# Fitting an antibody to acylphosphatase

An arginine projects from a helix of the target, an acylphosphatase from Pseudomonadota, offering a binder both a positive charge and a long side chain to lie against. The binder here is an antibody Fv. All structures and outcomes described below are computed predictions about the interface, not measurements.

Target: MTGVYRFRVRGRVQGVGFRQATQRRASQLGLDGWVRNLADGSVEGLAAGAPAALERLRQWLQHGPPTAWVDALDWQADAEPVEAGAGYQVRR

Starting design: VH: EVQLVQSGAEVKKPGSSVKVSCKASGGTFSDDDFSWVRQAPGQGLEWMGVIDPGDGGTDYAQKFQGRVTITADESTSTAYMELSSLRSEDTAVYYCARQTLNRYSGAFAYWGQGTLVTVSS VL: NFMLTQPHSVSESPGKTVTISCTRSSGSIGDVKVQWYQQRPGSAPTTVIYRNNQLASGVPDRFSGSIDSSSNSASLTISGLKTEDEADYYCQSLDVRTFDEVFGGGTKLTVL

Folding the sequences together gives this model.
């Protein structure tokens, strides 16, 4: 059973290793997708995989790495296709 | 080439502590996770905990919570594991193992040679 | 944490095929990816399979990994068995609830 979620994180989340930490956690959880910086200072991404792994990533994103400060997390089901097995990438 | 080289064998008395080092070469030290896994004589592999040197975050197996401390020194590319209040059942080979983002994602891609710690009276 | 159960030992003749099972006790084997390690006597483990079925660099393609959701298990299969394959084999996966890494109990493969 596979879910797909889009997320957006606001706060002090750029320039603090957030994307790399997200890639590391998502990869550890076996999730596929991507994460990127947005021009407004937020971080956006997509994650696909098992529901248990997705929920764990959602919980982690509420805080991010210790160098970050998360003010808000938006987490929504999404229909965007994600290639299974492609891994989790930092994107432009 | 990525390598992990551990400190030498140690003999310890019960109640003491041991600190094992794991020097990494190759790759980017702060990009990877470093775990410690032990193996008692004739037994299987047992995960003890992990450190992310990039942010200093640690996570320990419940069995070792309160007795194990895992640290990293980025300037020397070295991870450390300290186990306190040693008992005879802590006699084991202690391995460091490295997880990378770009190779064998999800696996312990590289292992140190192991460090035998013997706890005897 | 869940447990990963492996047979204690398996044996088979050179040239034959062996399969080593890894059964997960609770939750789904599909929750995260399964890895396999080879450990020869006196040596550190090395990765042979990662992410269920991907070969590590330098591992012969006679090694393969698979998942069976109906039996809640992973399997390592070695075809064309060689004496150099004699080793202990461990499966491993992550418990997403605790972030603990879980190893199977290990399987001693003997090539007779």
């Amino acid at each position: 059973m596979t879910g797909v979620y889009r997320f957006r994180v606001r706060g002090r989340v750029q320039g603090v290793g957030f994307r790399q930490a997200t890639q590391r956690r998502a990869s550890q959880l076996g999730l596929d997708g991507w994460v990127r910086n947005l021009a407004d200072g937020s971080v956006e991404g997509l994650a696909a995989g098992a529901p248990a792994a997705l929920e764990r990533l959602r919980q982690w994103l509420q805080h991010g790495p210790p160098t970050a400060w998360v003010d808000a997390l938006d987490w929504q089901a999404d229909a965007e296709p994600v290639e299974a097995g492609a891994g989790y990438q930092v994107r432009r | 080439e990525v390598q992990l080289v551990q400190s030498g064998a140690e003999v310890k008395k019960p109640g003491s502590s041991v600190k094992v080092s794991c020097k990494a070469s190759g790759g980017t030290f702060s990009d990877d996770d470093f775990s410690w896994v032990r193996q008692a004589p004739g037994q299987g592999l047992e995960w003890m905990g992990v450190i992310d040197p990039g942010d200093g975050g640690t996570d320990y197996a419940q069995k070792f919570q309160g007795r194990v401390t895992i640290t990293a020194d980025e300037s020397t590319s070295t991870a450390y594991m300290e186990l306190s209040s040693l008992r005879s059942e802590d006699t084991a080979v202690y391995y460091c193992a490295r997880q990378t983002l770009n190779r064998y994602s999800g696996a312990f891609a590289y292992w140190g040679q192991g460090t035998l710690v013997t706890v005897s009276s | 944490n869940f447990m990963l159960t492996q047979p204690h030992s398996v044996s088979e003749s050179p040239g034959k095929t062996v399969t080593i099972s890894c059964t997960r006790s609770s939750g789904s084997i599909g929750d995260v990816k399964v890895q396999w390690y080879q450990q020869r006597p006196g040596s550190a483990p090395t990765t042979v399979i990662y992410r269920n079925n991907q070969l590590a660099s330098g591992v012969p393609d006679r090694f393969s990994g698979s998942i069976d959701s109906s039996s809640n298990s992973a399997s390592l299969t070695i075809s064309g068995l060689k004496t150099e394959d004699e080793a202990d084999y461990y499966c491993q996966s992550l418990d997403v609830r605790t972030f603990d890494e879980v190893f199977g109990g290990g399987t001693k493969l003997t090539v007779l």

Numbering is sequential along each chain. Binder residues are marked VH or VL, and unmarked residues belong to the target.

That arginine, R24, initially hydrogen-bonds to the backbones of VH S30 and VH D31, while VH D52 forms salt bridges with R24 and R25. VL covers L29, A52 and R56 and pairs with D32. Each variant is made from the best design so far, the working design, and compared with it.

## 1. VL R97→Y

Would one expect VL R97→Y to bind less well than the starting design? No, better binding is predicted. This CDR-L3 arginine has no steady partner, whereas tyrosine grazes A52 and R56. Such light contact explains little, but removing a positive charge near R56 may help. The mutation is kept.

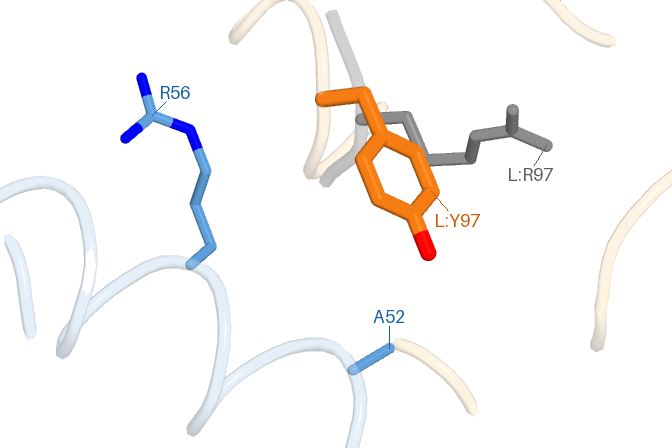
VL R97→Y beside A52 and R56, with the old side chain gray, the new one orange and target residues blue. Here and below, any dashes link polar atoms that lie close in one sampled model; the description keeps to bonds found in a majority of the models.

## 2. VL D31→F

Does VL D31→F reduce predicted affinity? Yes, greatly. The CDR-L1 aspartate rests against A52, and with phenylalanine no reliable complex emerges. The ring may be too bulky, or the charge may matter. Aspartate stays.

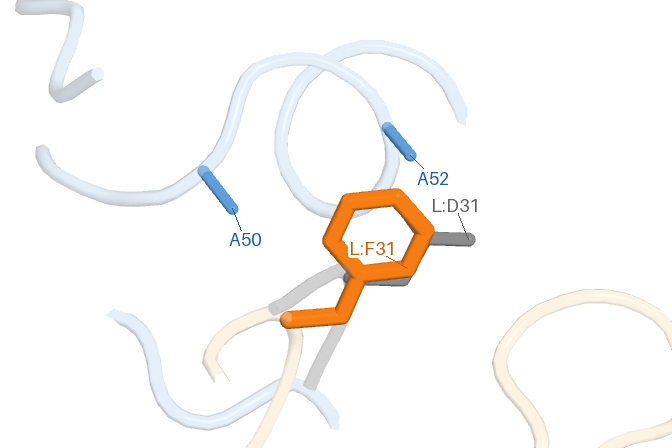
VL D31→F beside A50 and A52.

## 3. VH D55→G/G106→D

How would predicted binding shift with VH D55→G/G106→D? It would likely weaken sharply, so both are dropped. Beforehand, VH D55 in CDR-H2 lies against P66 and VH G106 in CDR-H3 skims S27; afterward, the binder's placement is uncertain. Lost packing or crowding near S27 could be responsible.

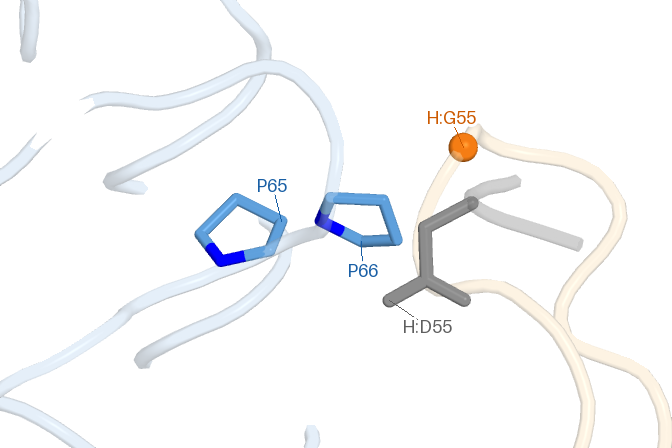
VH D55→G beside P65 and P66.

## 4. VL R51→K

Would one expect VL R51→K to bind less well than the working design? Yes, it is predicted to bind far less well. The CDR-L2 arginine forms a salt bridge with D32, and the lysine variant cannot be placed confidently. Since lysine keeps the charge, arginine's reach and flat, hydrogen-bonding tip probably matter. Arginine stays.

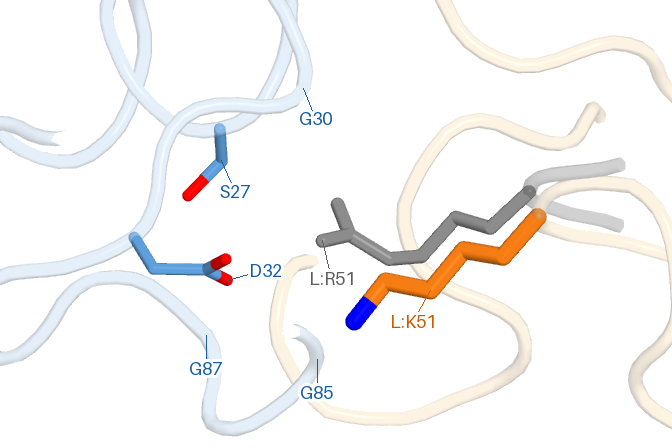
VL R51→K among S27, G30, D32, G85 and G87.

## 5. VH D55→W/VL R51→E

Does VH D55→W/VL R51→E lower modelled affinity? Yes, severely, and neither is retained. The original residues meet P66 and D32 respectively, but the variant has no dependable bound arrangement. Glutamate would plausibly repel D32, leaving tryptophan's own effect unknown.

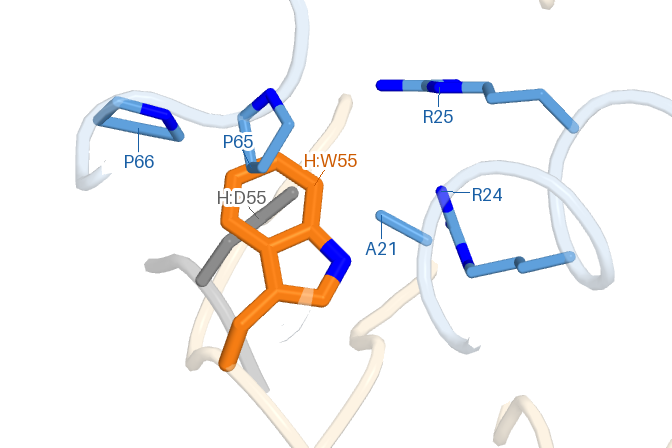
VH D55→W near A21, R24, R25, P65 and P66.

## 6. VL V96→G

What would VL V96→G do to computed binding? It would probably weaken it drastically. This CDR-L3 valine touches L29 and makes a backbone hydrogen bond to R56; with glycine, the pose becomes doubtful. Losing the side chain likely removes nonpolar packing and loosens the loop. Valine stays.

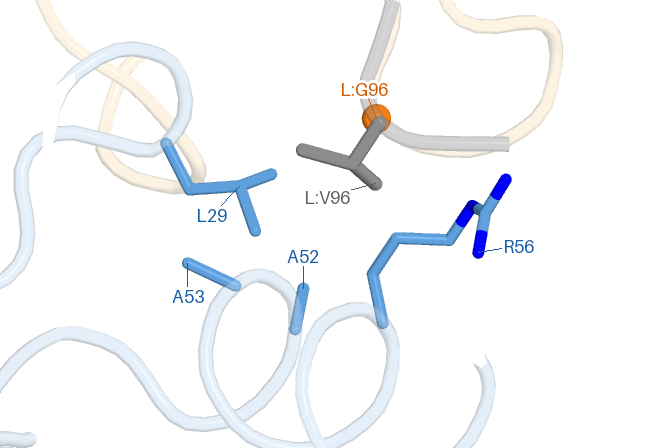
VL V96→G, laid onto the earlier design's pose, beside L29, A52, A53 and R56.

## 7. VL F99→L

Is VL F99→L expected to bind less well? No, comparable binding is predicted. The CDR-L3 phenylalanine spans R25, Q28, L29 and R56, while leucine keeps only R56. The contacts do not explain why that loss costs so little. The working design is unchanged.

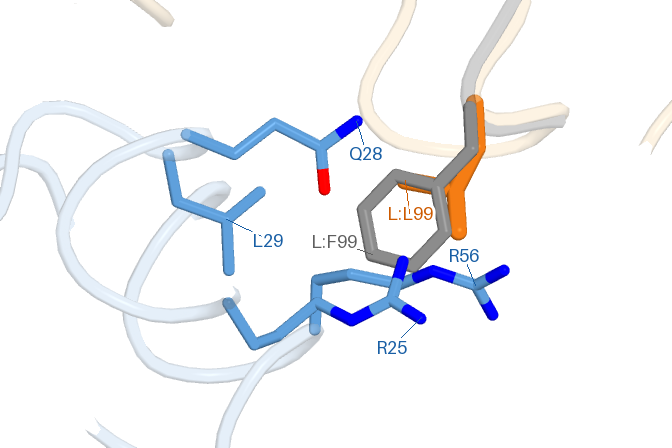
VL F99→L beside R25, Q28, L29 and R56.

## 8. VL V96→L/F99→I

Does VL V96→L/F99→I reduce computed affinity? Yes, by a wide margin, so both are discarded. The original residues each engage L29 and R56, whereas the variant finds no convincing pose. Both replacements are hydrophobic, suggesting a problem of shape at one position or both.

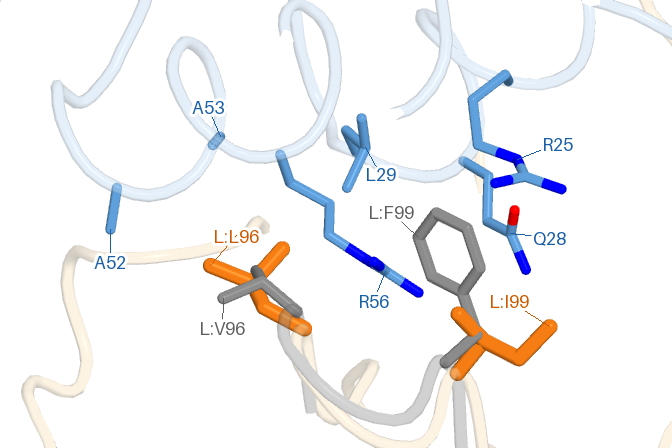
VL V96→L/F99→I near R25, Q28, L29, A52, A53 and R56.

## 9. VH G106→L/VL R51→Y

How would modelled binding respond to VH G106→L/VL R51→Y? It would likely fall steeply, and the pair is set aside. The glancing contact with S27 and the salt bridge to D32 give way to an uncertain complex. Tyrosine's lack of charge could suffice to explain this, though leucine may also crowd S27.

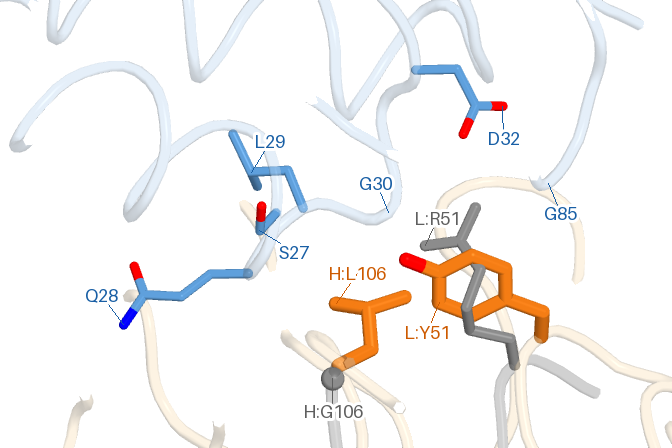
VH G106→L/VL R51→Y near S27, Q28, L29, G30, D32 and G85.

## 10. VL K33→L/V96→I

Would one expect VL K33→L/V96→I to bind less well? No, better binding is expected, and both join the working design. Leucine in CDR-L1 sits against G30, as lysine does. Isoleucine preserves valine's L29 contact and backbone bond to R56 while adding packing against A52 and R56, perhaps because it extends the same β-branched shape.

Elsewhere, VH D59 gains salt bridges with R24 and R25, and VH D55 leaves P66. Neither mutation can be credited alone.

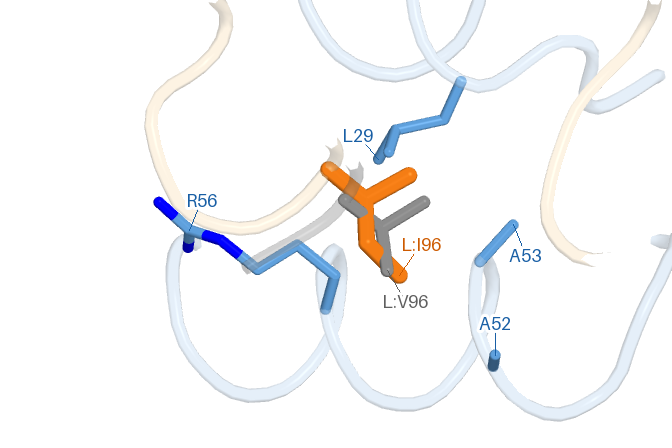
VL V96→I beside L29, A52, A53 and R56.

## 11. VH S105→T

Does VH S105→T diminish predicted affinity? Yes, it does. The CDR-H3 serine brushes S27, whereas threonine makes no lasting contact, and VH D59 loses its salt bridge to R24. The extra methyl group may nudge the interface out of alignment. Serine stays.

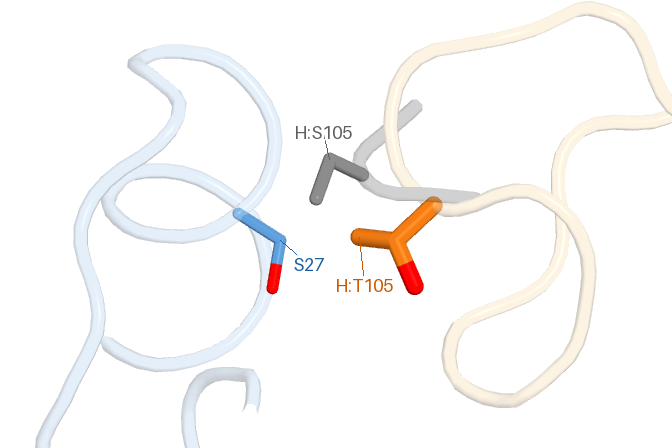
VH S105→T beside S27.

## 12. VL Y97→Q/F99→W

How would predicted binding change with VL Y97→Q/F99→W? It would probably stay about the same. Glutamine, like tyrosine, only grazes R56. Tryptophan keeps phenylalanine's partners and reaches W60, but the salt bridge from VH D59 to R24 disappears, possibly offsetting that gain. Neither mutation is adopted.

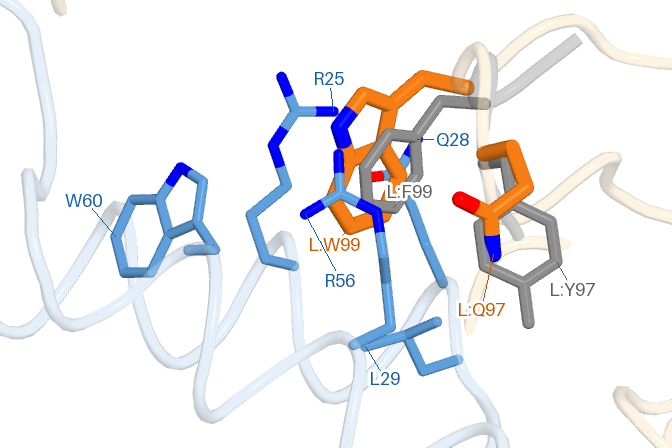
VL Y97→Q/F99→W near R25, Q28, L29, R56 and W60.

## 13. VL G30→I/R51→S/I96→F

Would one expect VL G30→I/R51→S/I96→F to bind less well? Yes, it is predicted to bind much less well, so none of the mutations is kept. In the working design, VL G30 in CDR-L1 skims A50, VL R51 meets D32 and G85, and VL I96 nestles among L29, A52 and R56. The variant yields no trustworthy pose. Losing the D32 salt bridge is a likely cause, though added bulk may contribute.

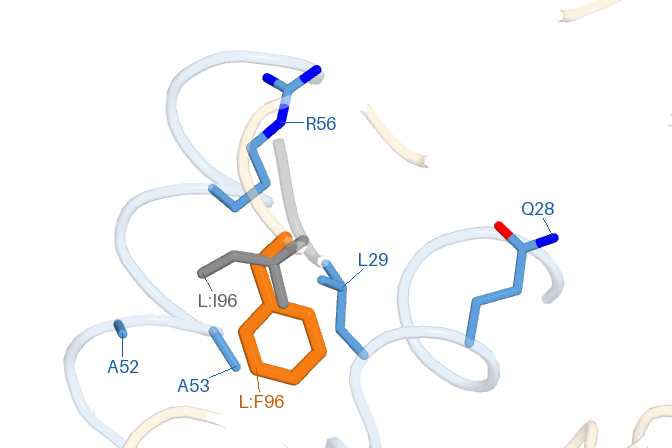
VL I96→F beside Q28, L29, A52, A53 and R56.

## 14. VH D55→F

Does VH D55→F reduce modelled affinity? No, it raises it. The aspartate now lacks a steady partner, while phenylalanine settles against G17 and Q20. Glycine leaves its backbone exposed, which may suit a flat ring. The mutation is carried forward.

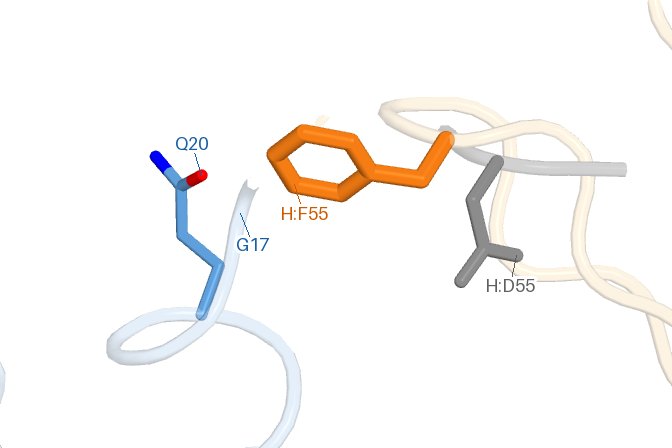
VH D55→F beside G17 and Q20.

## 15. VH F55→Y/S105→P/VL D31→S

How would computed binding shift with VH F55→Y/S105→P/VL D31→S? It would likely weaken greatly, and all are dropped. Tyrosine keeps the ring's contacts and adds a hydrogen bond to Q20. However, proline loses the light touch on S27, serine trades packing against A52 for faint contact with A50, A52 and A53, and VL R51 leaves G85. These losses may outweigh the new bond, but no single mutation can be blamed.

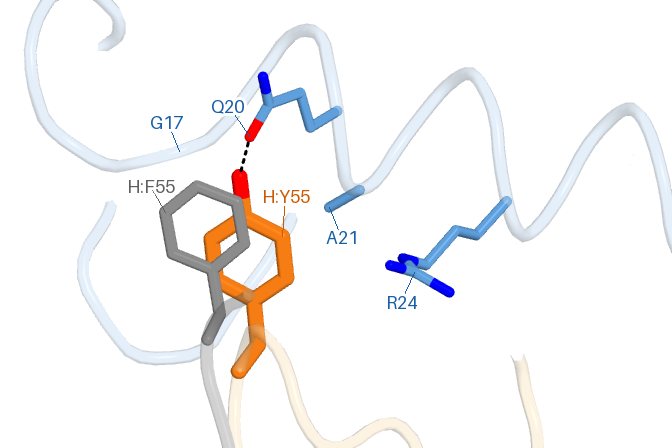
VH F55→Y beside G17, Q20, A21 and R24.

## 16. VH R103→P/VL G30→D/V32→T

Would one expect poorer binding from VH R103→P/VL G30→D/V32→T? No, one would expect better binding, and all are kept. Proline in CDR-H3 gives up arginine's slight contact with G85, and aspartate skims A50 as glycine does. In CDR-L1, threonine replaces valine's packing against L29 with a hydrogen bond to its backbone. VL Y97 also now rests against R56. Threonine plausibly helps by offering a hydroxyl in a valine-like shape, though its effect is not isolated.

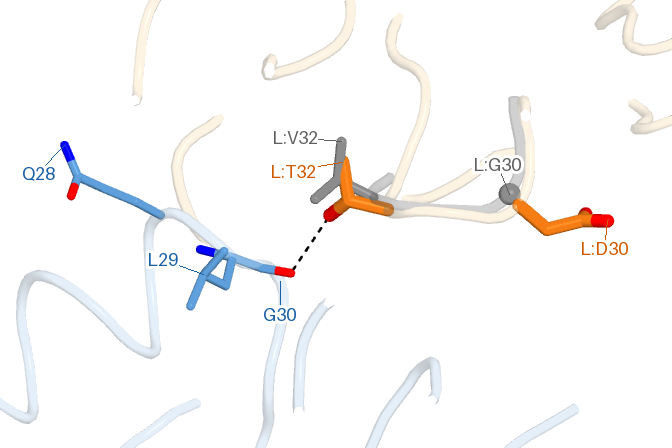
VL G30→D/V32→T beside target Q28, L29 and G30.

## What this target wants

Variant 16 is the best design overall and is predicted to bind far better than the start. It carries VH D55→F/R103→P and VL G30→D/V32→T/K33→L/V96→I/R97→Y.

Final design: VH: EVQLVQSGAEVKKPGSSVKVSCKASGGTFSDDDFSWVRQAPGQGLEWMGVIDPGFGGTDYAQKFQGRVTITADESTSTAYMELSSLRSEDTAVYYCARQTLNPYSGAFAYWGQGTLVTVSS VL: NFMLTQPHSVSESPGKTVTISCTRSSGSIDDTLVQWYQQRPGSAPTTVIYRNNQLASGVPDRFSGSIDSSSNSASLTISGLKTEDEADYYCQSLDIYTFDEVFGGGTKLTVL

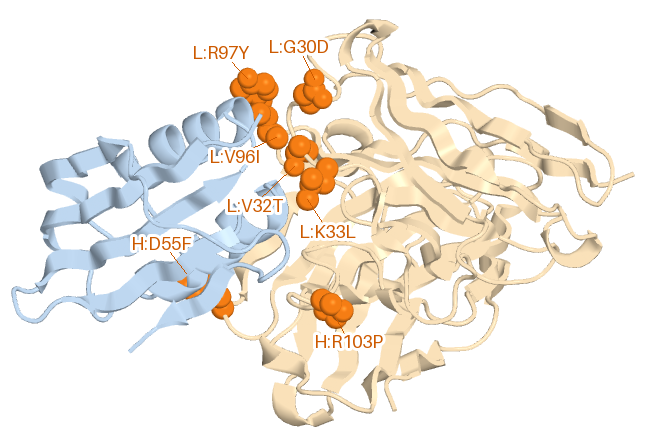
The final complex, with the target pale blue, the binder pale orange and side chains that differ from the start as orange spheres.

The predictions favor hydrophobic CDR-L3 side chains around L29, A52 and R56: β-branched isoleucine at VL 96, tyrosine over arginine at VL 97, and phenylalanine at VL 99, where leucine and apparently tryptophan are tolerated. Nearby, the favored design has VL D31 against A52, VL L33 against G30, and VL T32 bonded to the L29 backbone.

They also favor complementary charges around this patch, with arginine at VL 51 facing target D32, VH D33 pairing with R24, and VH D59 with R24 and R25. At VH 55 they prefer phenylalanine, which lies against G17 and P65 in the final model.

The clearest changes to avoid are replacing VL R51, even with lysine, and introducing glycine at VL 96, phenylalanine at VL 31 or threonine at VH 105. Enlarging VH G106 and placing leucine or phenylalanine at VL 96 are also suspect, although these appear only alongside other mutations.